# Substitutions in a nanobody against an Impact N-terminal domain-containing protein

The starting design is a 114-residue nanobody (VHH) directed at an Impact N-terminal domain-containing protein from Ignavibacteria.

Target: MKIQPYKTLKSYIKSDLKEKKSIFLAKAYPVGNKDEVANILINLKKIHYDASHLCYAYRLLSGKSKFSDAGEPSGTAGIRILNAINHFGLENCLLVVIRYFGGTKLGIGSLGKAYYSVAFQVLSESNIITKKPFLQAEMKLPLASFNKLKSVLASNQIKVVETVYNSEISFKLQIPFELLGKIKSKMMEILKGEVVIAVKDEIIYK

Starting design: QVQLVESGGGLVQAEGSLRLSCLVSGDVSPSDLNGWYRQAPGKQREFVARILDNGDTNYADSVRGRFTISKDNSKKTLYLQMGSLQPEDTAVYYCRLMSKLSYWGQGTQVTVSS

Predicted starting complex, target first:
Amino acid sequence: MKIQPYKTLKSYIKSDLKEKKSIFLAKAYPVGNKDEVANILINLKKIHYDASHLCYAYRLLSGKSKFSDAGEPSGTAGIRILNAINHFGLENCLLVVIRYFGGTKLGIGSLGKAYYSVAFQVLSESNIITKKPFLQAEMKLPLASFNKLKSVLASNQIKVVETVYNSEISFKLQIPFELLGKIKSKMMEILKGEVVIAVKDEIIYK
Amino acid sequence: QVQLVESGGGLVQAEGSLRLSCLVSGDVSPSDLNGWYRQAPGKQREFVARILDNGDTNYADSVRGRFTISKDNSKKTLYLQMGSLQPEDTAVYYCRLMSKLSYWGQGTQVTVSS
């Protein structure tokens, strides 16, 4: 999987749409993994126990995606919701559409259009943000090199999470992924190899 | 019972301005979302702008920078200030208030002549 910025929802949002007396309630969530998806779905099924259908789609940054028609005719709900997520280019997004049947049947075409429309509507009303990848790193260097390092960090807007002062200085840093190579090269040049840099494998998106 | 009444629509020349108002009456709890939507003849209703409880706003790309949504809780009124109007903005404008359910106004016509 390539490490790069991705778009997602800033926060939870809901919207609804009425079609031939049916109500389609859309709820969109930023999510990080399948456990969060599962927990949200469990809770929504309890809240909306009397709904006719609870359909959904999600896409995770890991590359996993899924949709569910939840008893609607095949291809009328889940894939339409997923198509809306894909139209907005979102990752780490769960979109649930709960239908309350209003007593008037919709044809398959109209039903599919309603699911897509309410999914599109809630996403168009949402605040979409871009999250950027950062790496956590720990650096150790002689105390005398502090001012040189401080200058490099400030000029690259690198956030220092923790500083420990002993016979040498230890930093815990969050480095933008795109800058890792540049920062490592610059540090080695300026500190003449008198630096120990340990980079964690974990990517943090902010 | 909740009722939404839009006003402020009308005929205006291109580059002109209008201010739409939506008066909310009835027993409604503070909504999670208040918004404006519009529908041109033969087209689907589309999102224009919305404002959340916490004051966060969002706008459709087609109106960003030209329209401003606001609300006055003491007057129970939602506003849409529309500037730099173009013929493409011609539509029936609807206000929306969503708490547990969505409530919609009857709509007000905005016509922008060239």

Numbering is sequential along each chain rather than following an antibody scheme. All structures and binding effects here are model predictions, and experiments might show otherwise.

The binder's CDR3 lies along the target strand from Lys14 to Asp16, and Asp32 in CDR1 pairs with target Lys14. Framework residues Tyr37 and Phe47 rest against the target helix bearing Glu125, while CDR2 reaches the adjoining loop at Ser126 and Asn127. Each design is built on and compared with the best so far, called the reference.

## Design 1: R96T

Arg96 in CDR3 hydrogen-bonds to target Ser15 and forms salt bridges with Asp16 and Glu125. Were the binder to take on R96T, the predicted result would be a loss of binding. The variant cannot be placed reliably, so any explanation is tentative, but short, neutral threonine could hardly span both carboxylates.

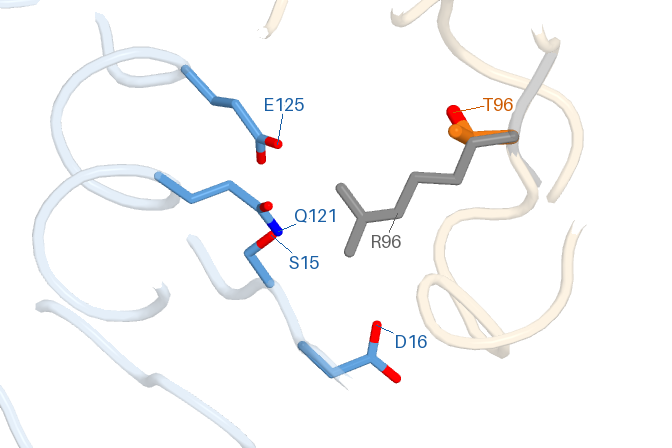
R96T laid onto the earlier pose near target Ser15, Asp16 and Glu125, with the old side chain gray, the new one orange and target residues blue. These views use one predicted model apiece and draw its polar contacts as dashes; the text goes by what most predictions agree on, which may be fewer bonds.

## Design 2: R50F

Arg50 in CDR2 hydrogen-bonds to the target's Glu125 backbone and to Asn127. The R50F variant is predicted to be a worse binder than the reference. Its position on the target is uncertain, perhaps because a phenyl ring cannot donate those bonds.

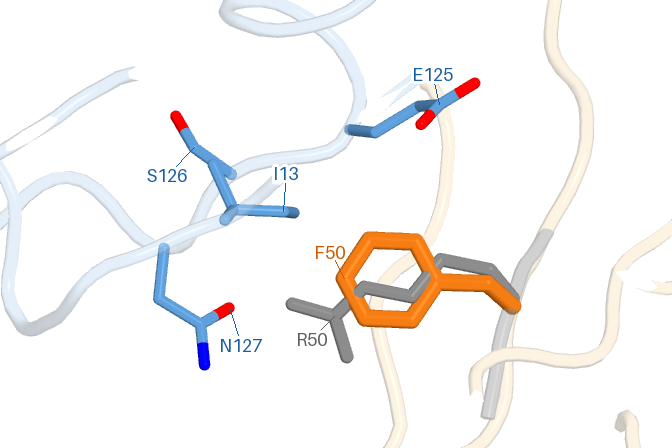
R50F laid onto the earlier pose near target Ile13, Glu125 and Asn127.

## Design 3: R96H

Histidine now replaces the Arg96 that links target Asp16 and Glu125. Under R96H, the modelled interface becomes weaker. No dependable binding mode emerges. Histidine is shorter and mostly uncharged, and probably cannot maintain that link.

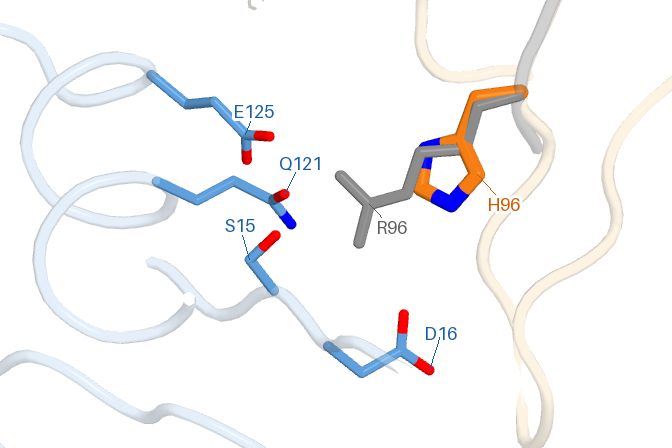
R96H laid onto the earlier pose near target Ser15, Asp16 and Glu125.

## Design 4: L33Q

Leu33 in CDR1 only grazes target Ile13, Lys14 and Glu125. Following L33Q, predicted affinity increases greatly. Gln33 lies against target Lys14 and hydrogen-bonds to its backbone, while binder Arg50 gains contact with Ile13, though some packing elsewhere is lost. The amide probably satisfies an exposed backbone group that leucine cannot. This design becomes the reference.

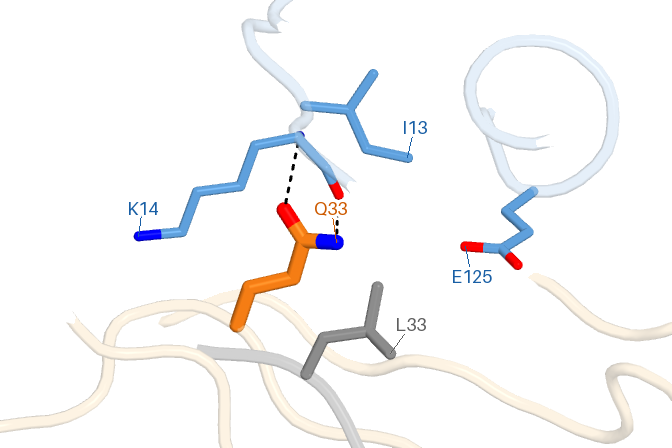
L33Q beside target Ile13, Lys14 and Glu125.

## Design 5: R50V+N54Q+S102Y

Arg50 touches target Ile13 and the Glu125 backbone, Asn54 in CDR2 has no lasting partner, and Ser102 in CDR3 hydrogen-bonds to target Asp16. With all three substitutions, the expected result is a large loss of binding. The complex cannot be modelled with confidence. Removing polar contacts on both the helix and the strand may be responsible, but no single substitution can be blamed.

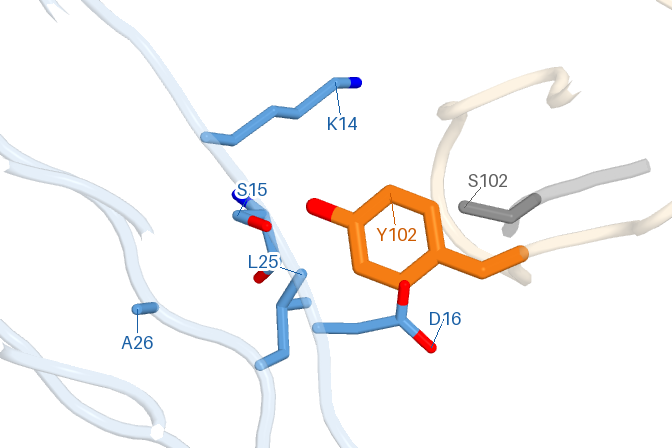
S102Y near target Ser15, Asp16 and Leu25.

## Design 6: L101F

Leu101 in CDR3 makes no consistent contact with the target. The L101F variant is computed to bind better than the reference. Phe101 settles against target Ile23 and Tyr100, suggesting that the larger ring reaches a hydrophobic patch that leucine misses. This design is the new reference.

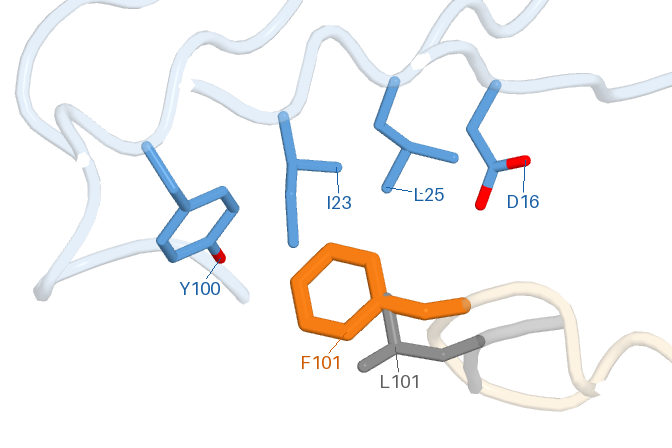
L101F beside target Ile23, Leu25 and Tyr100.

## Design 7: M98F

Met98 in CDR3 lies across target Lys14, Ser15 and Asp16. Under M98F, the predicted interface is neither stronger nor weaker. Phe98 keeps Lys14 and Ser15 but leaves Asp16, so either nonpolar side chain seems to cover the strand adequately. The reference is unchanged.

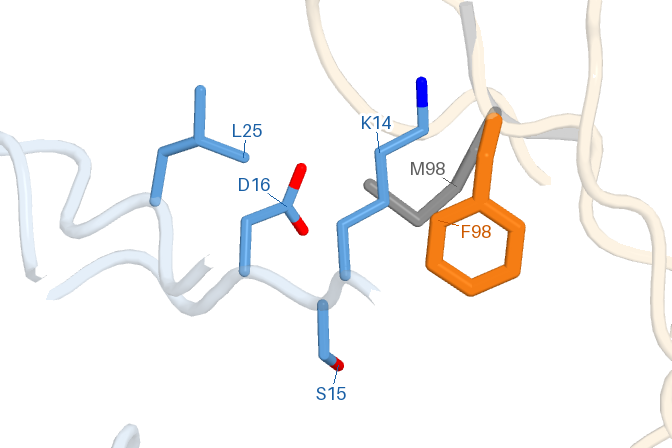
M98F over target Lys14, Ser15 and Asp16.

## Design 8: D32L+D56I+R96K

Asp32 pairs with target Lys14, and Asp56 in CDR2 with target Lys10. Arg96 bonds to target Ser15, Asp16 and Glu125. Following these substitutions, computed affinity decreases. Leu32 disengages, Ile56 only brushes target Asn127, and Lys96 hardly reaches Ser15 and Asp16 despite its charge. The combined loss of salt bridges is the likely cause, though the individual costs are unknown.

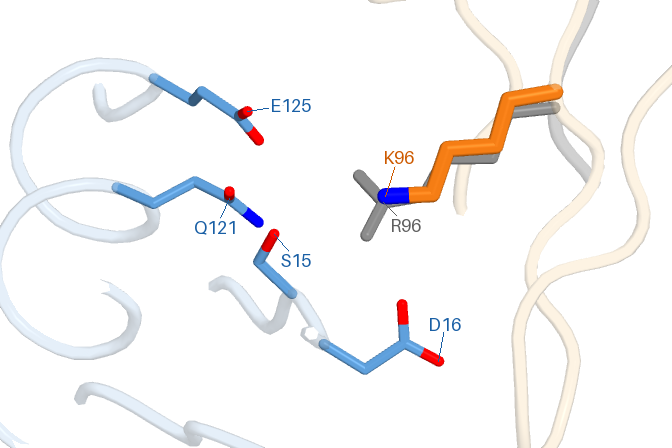
R96K near target Ser15, Asp16 and Glu125.

## Design 9: S31D+N58S+M98F

Ser31 in CDR1 has no stable partner. Asn58 in CDR2 bonds to the target backbone at Glu125 and Ser126 and touches Asn127, while Met98 covers target Lys14 to Asp16. Were the binder to take on all three substitutions, predicted binding would improve.

Asp31 forms a salt bridge with target Lys14 as Asp32 gives up its own, and the backbones of Asp31 and Phe98 both bond to that lysine. Ser58 retains the Glu125 and Asn127 contacts. Binder Gln33 gains a bond to the target's Tyr12 backbone, and Arg50 shifts to pair with Glu125 and bond to the Lys14 backbone. Since M98F alone is neutral, the gain probably needs at least one of the other substitutions. All three are carried forward in the new reference.

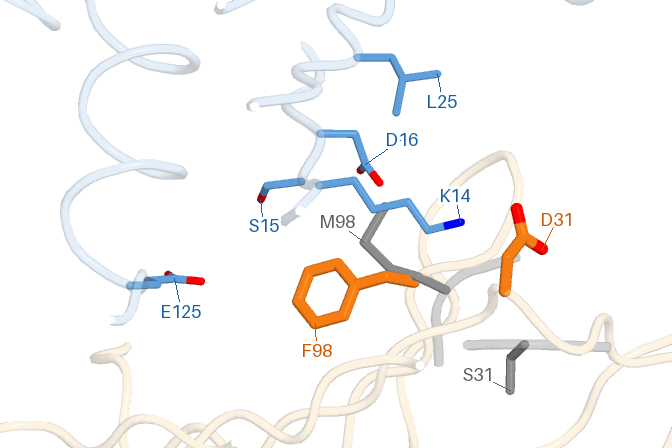
M98F and S31D near target Lys14, Ser15 and Glu125.

## Design 10: R96H

In this reference, Arg96 engages target Asp16 through a salt bridge and a bond to its backbone. The R96H variant is predicted to be a worse binder. His96 has no regular partner, and binder Gln33, Leu52 and Ser102 lose contacts, although Phe98 gains some. The cost may come partly from this wider disturbance.

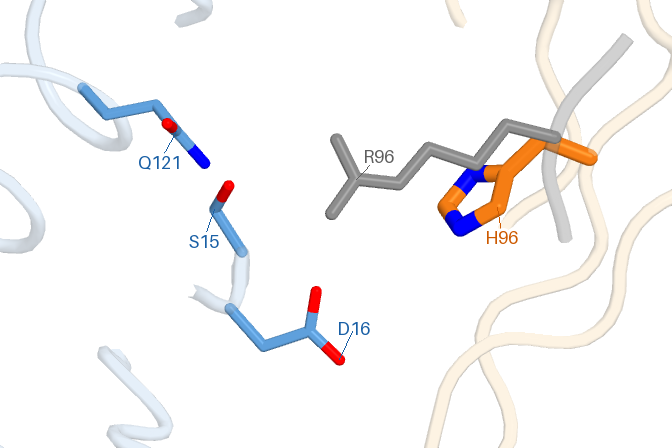
R96H near target Ser15, Asp16 and Gln121.

## Design 11: R96N

Asparagine replaces the same Arg96, the partner of target Asp16. Under R96N, the modelled interface stays about as strong. Asn96 also loses touch with the target, but binder Asp31 picks up target Tyr12 and Gln33 picks up Ile13, which may compensate. The salt bridge thus appears dispensable here, although the contacts do not fully explain why asparagine fares better than histidine. The reference keeps Arg96.

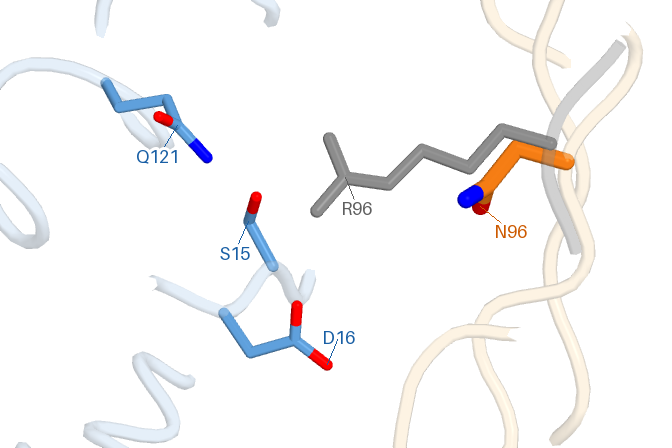
R96N near target Ser15, Asp16 and Gln121.

## Design 12: D32E

Asp32 now only skims target Lys14. Following D32E, predicted affinity is maintained. Glu32 is just as peripheral, perhaps because Asp31 already pairs with the lysine. The reference stands.

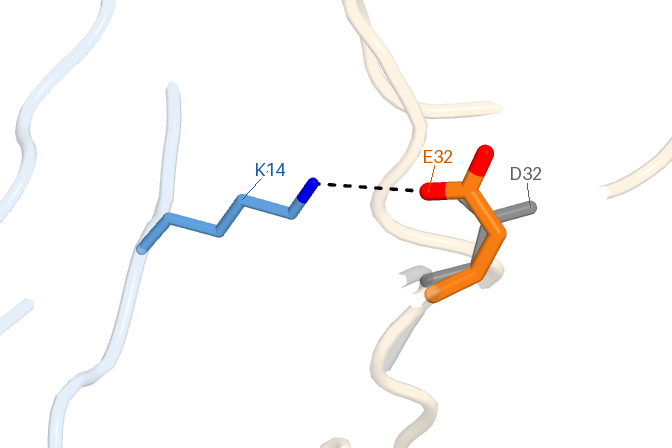
D32E beside target Lys14.

## Design 13: V28I+F98V+K100R

Val28 in CDR1 is unengaged, and Phe98 covers target Lys14 and Ser15. Lys100 in CDR3 lightly touches target Leu25, His48, Asp50 and Tyr100. With these substitutions, the expected result is essentially no change in binding.

Ile28 stays unengaged, and Val98 keeps the packing but loses the backbone bond to Lys14. Arg100 pairs with target Asp50 and hydrogen-bonds to Tyr100, while binder Phe101 loses contact with that tyrosine. Gains and losses may cancel, and none of the substitutions is kept.

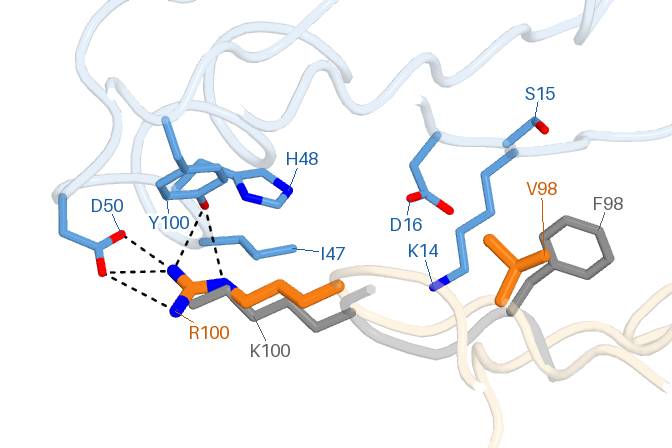
K100R and F98V near target Lys14, Ser15, Asp50 and Tyr100.

## Design 14: R50Q+L52Y+F98W

Arg50 links target Ile13, Lys14 and Glu125, Leu52 in CDR2 rests on Ile13, and Phe98 covers Lys14 and Ser15. This variant is computed to bind less well than the reference.

Gln50 bonds only to the target's Glu125 backbone, Tyr52 trades Ile13 for the Tyr12 backbone, and Trp98 spreads to Asp16 and Leu25. Binder Asp31, Gln33 and Asn54 each lose a hydrogen bond. The broader packing apparently fails to offset a disrupted polar network, though the substitutions cannot be judged separately.

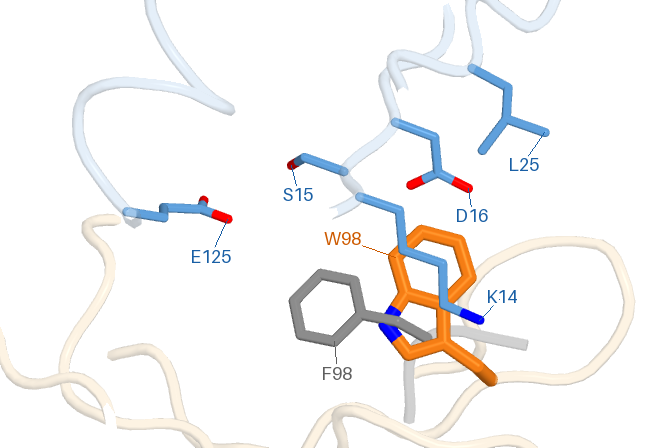
F98W over target Lys14, Ser15, Asp16 and Leu25.

## Design 15: D53E

Asp53 in CDR2 makes only glancing contact with target Tyr12. Under D53E, the predicted interface is about as strong as before. Glu53 is equally marginal, so the added length seems to find no partner. The reference is retained.

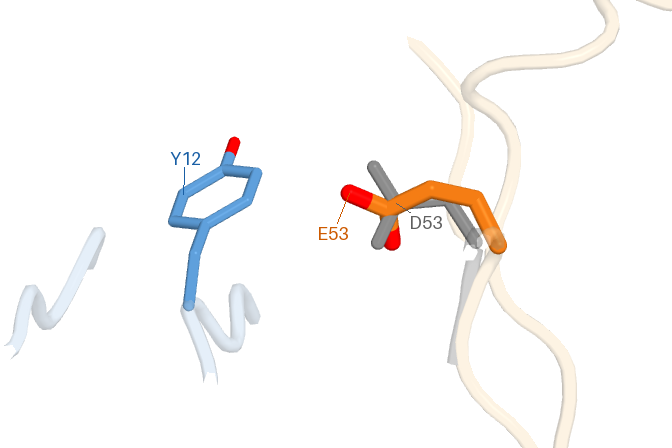
D53E beside target Tyr12.

## Design 16: L52R

Leu52 makes a nonpolar contact with target Ile13. Following L52R, modelled affinity decreases. Like Tyr52, Arg52 leaves Ile13 to bond with the Tyr12 backbone. Despite some new contacts, binder Asp31, Gln33 and Arg50 lose bonds to target Tyr12 or Lys14. A large polar residue here probably unsettles its neighbours' hold on the strand.

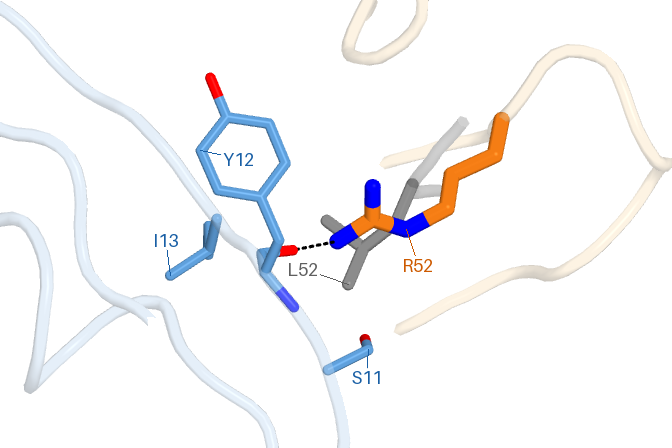
L52R near target Ser11, Tyr12 and Ile13.

## The final design

Design 9 is the best overall, carrying S31D+L33Q+N58S+M98F+L101F. It is predicted to bind far better than the start, with a confidently modelled interface.

Final design: QVQLVESGGGLVQAEGSLRLSCLVSGDVSPDDQNGWYRQAPGKQREFVARILDNGDTSYADSVRGRFTISKDNSKKTLYLQMGSLQPEDTAVYYCRLFSKFSYWGQGTQVTVSS

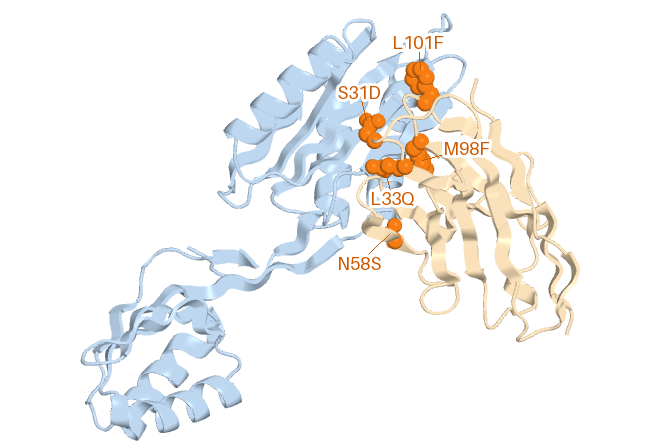
The final complex, with the target pale blue, the binder pale orange and side chains that differ from the start as orange spheres.

## What this target wants from a binder

The predictions favor a binder that hydrogen-bonds along the target backbone from Tyr12 to Asp16. Gln33 provides the clearest gain, with Arg50, Arg96 and the Ser99 backbone adding to this network. Charged partners surround it in the best model: Asp31 for target Lys14, Asp56 for Lys10, Arg50 for Glu125 and Arg96 for Asp16, although asparagine is tolerated at 96 in the final background. Binder Tyr37, Phe47 and Ser58 also hold Glu125, and Ser102 bonds to Asp16.

Nonpolar side chains are favored at binder position 101, where phenylalanine reaches target Ile23 and Tyr100, and at 52, where leucine covers Ile13. Position 98 appears to accept several nonpolar residues, and lengthening the acids at 32 or 53 changes little.

The predictions argue against replacing Arg50, placing histidine or threonine at 96, putting a large polar residue at 52, or removing several salt bridges at once. New contacts seem to help most when they leave the hydrogen bonds along the target strand intact.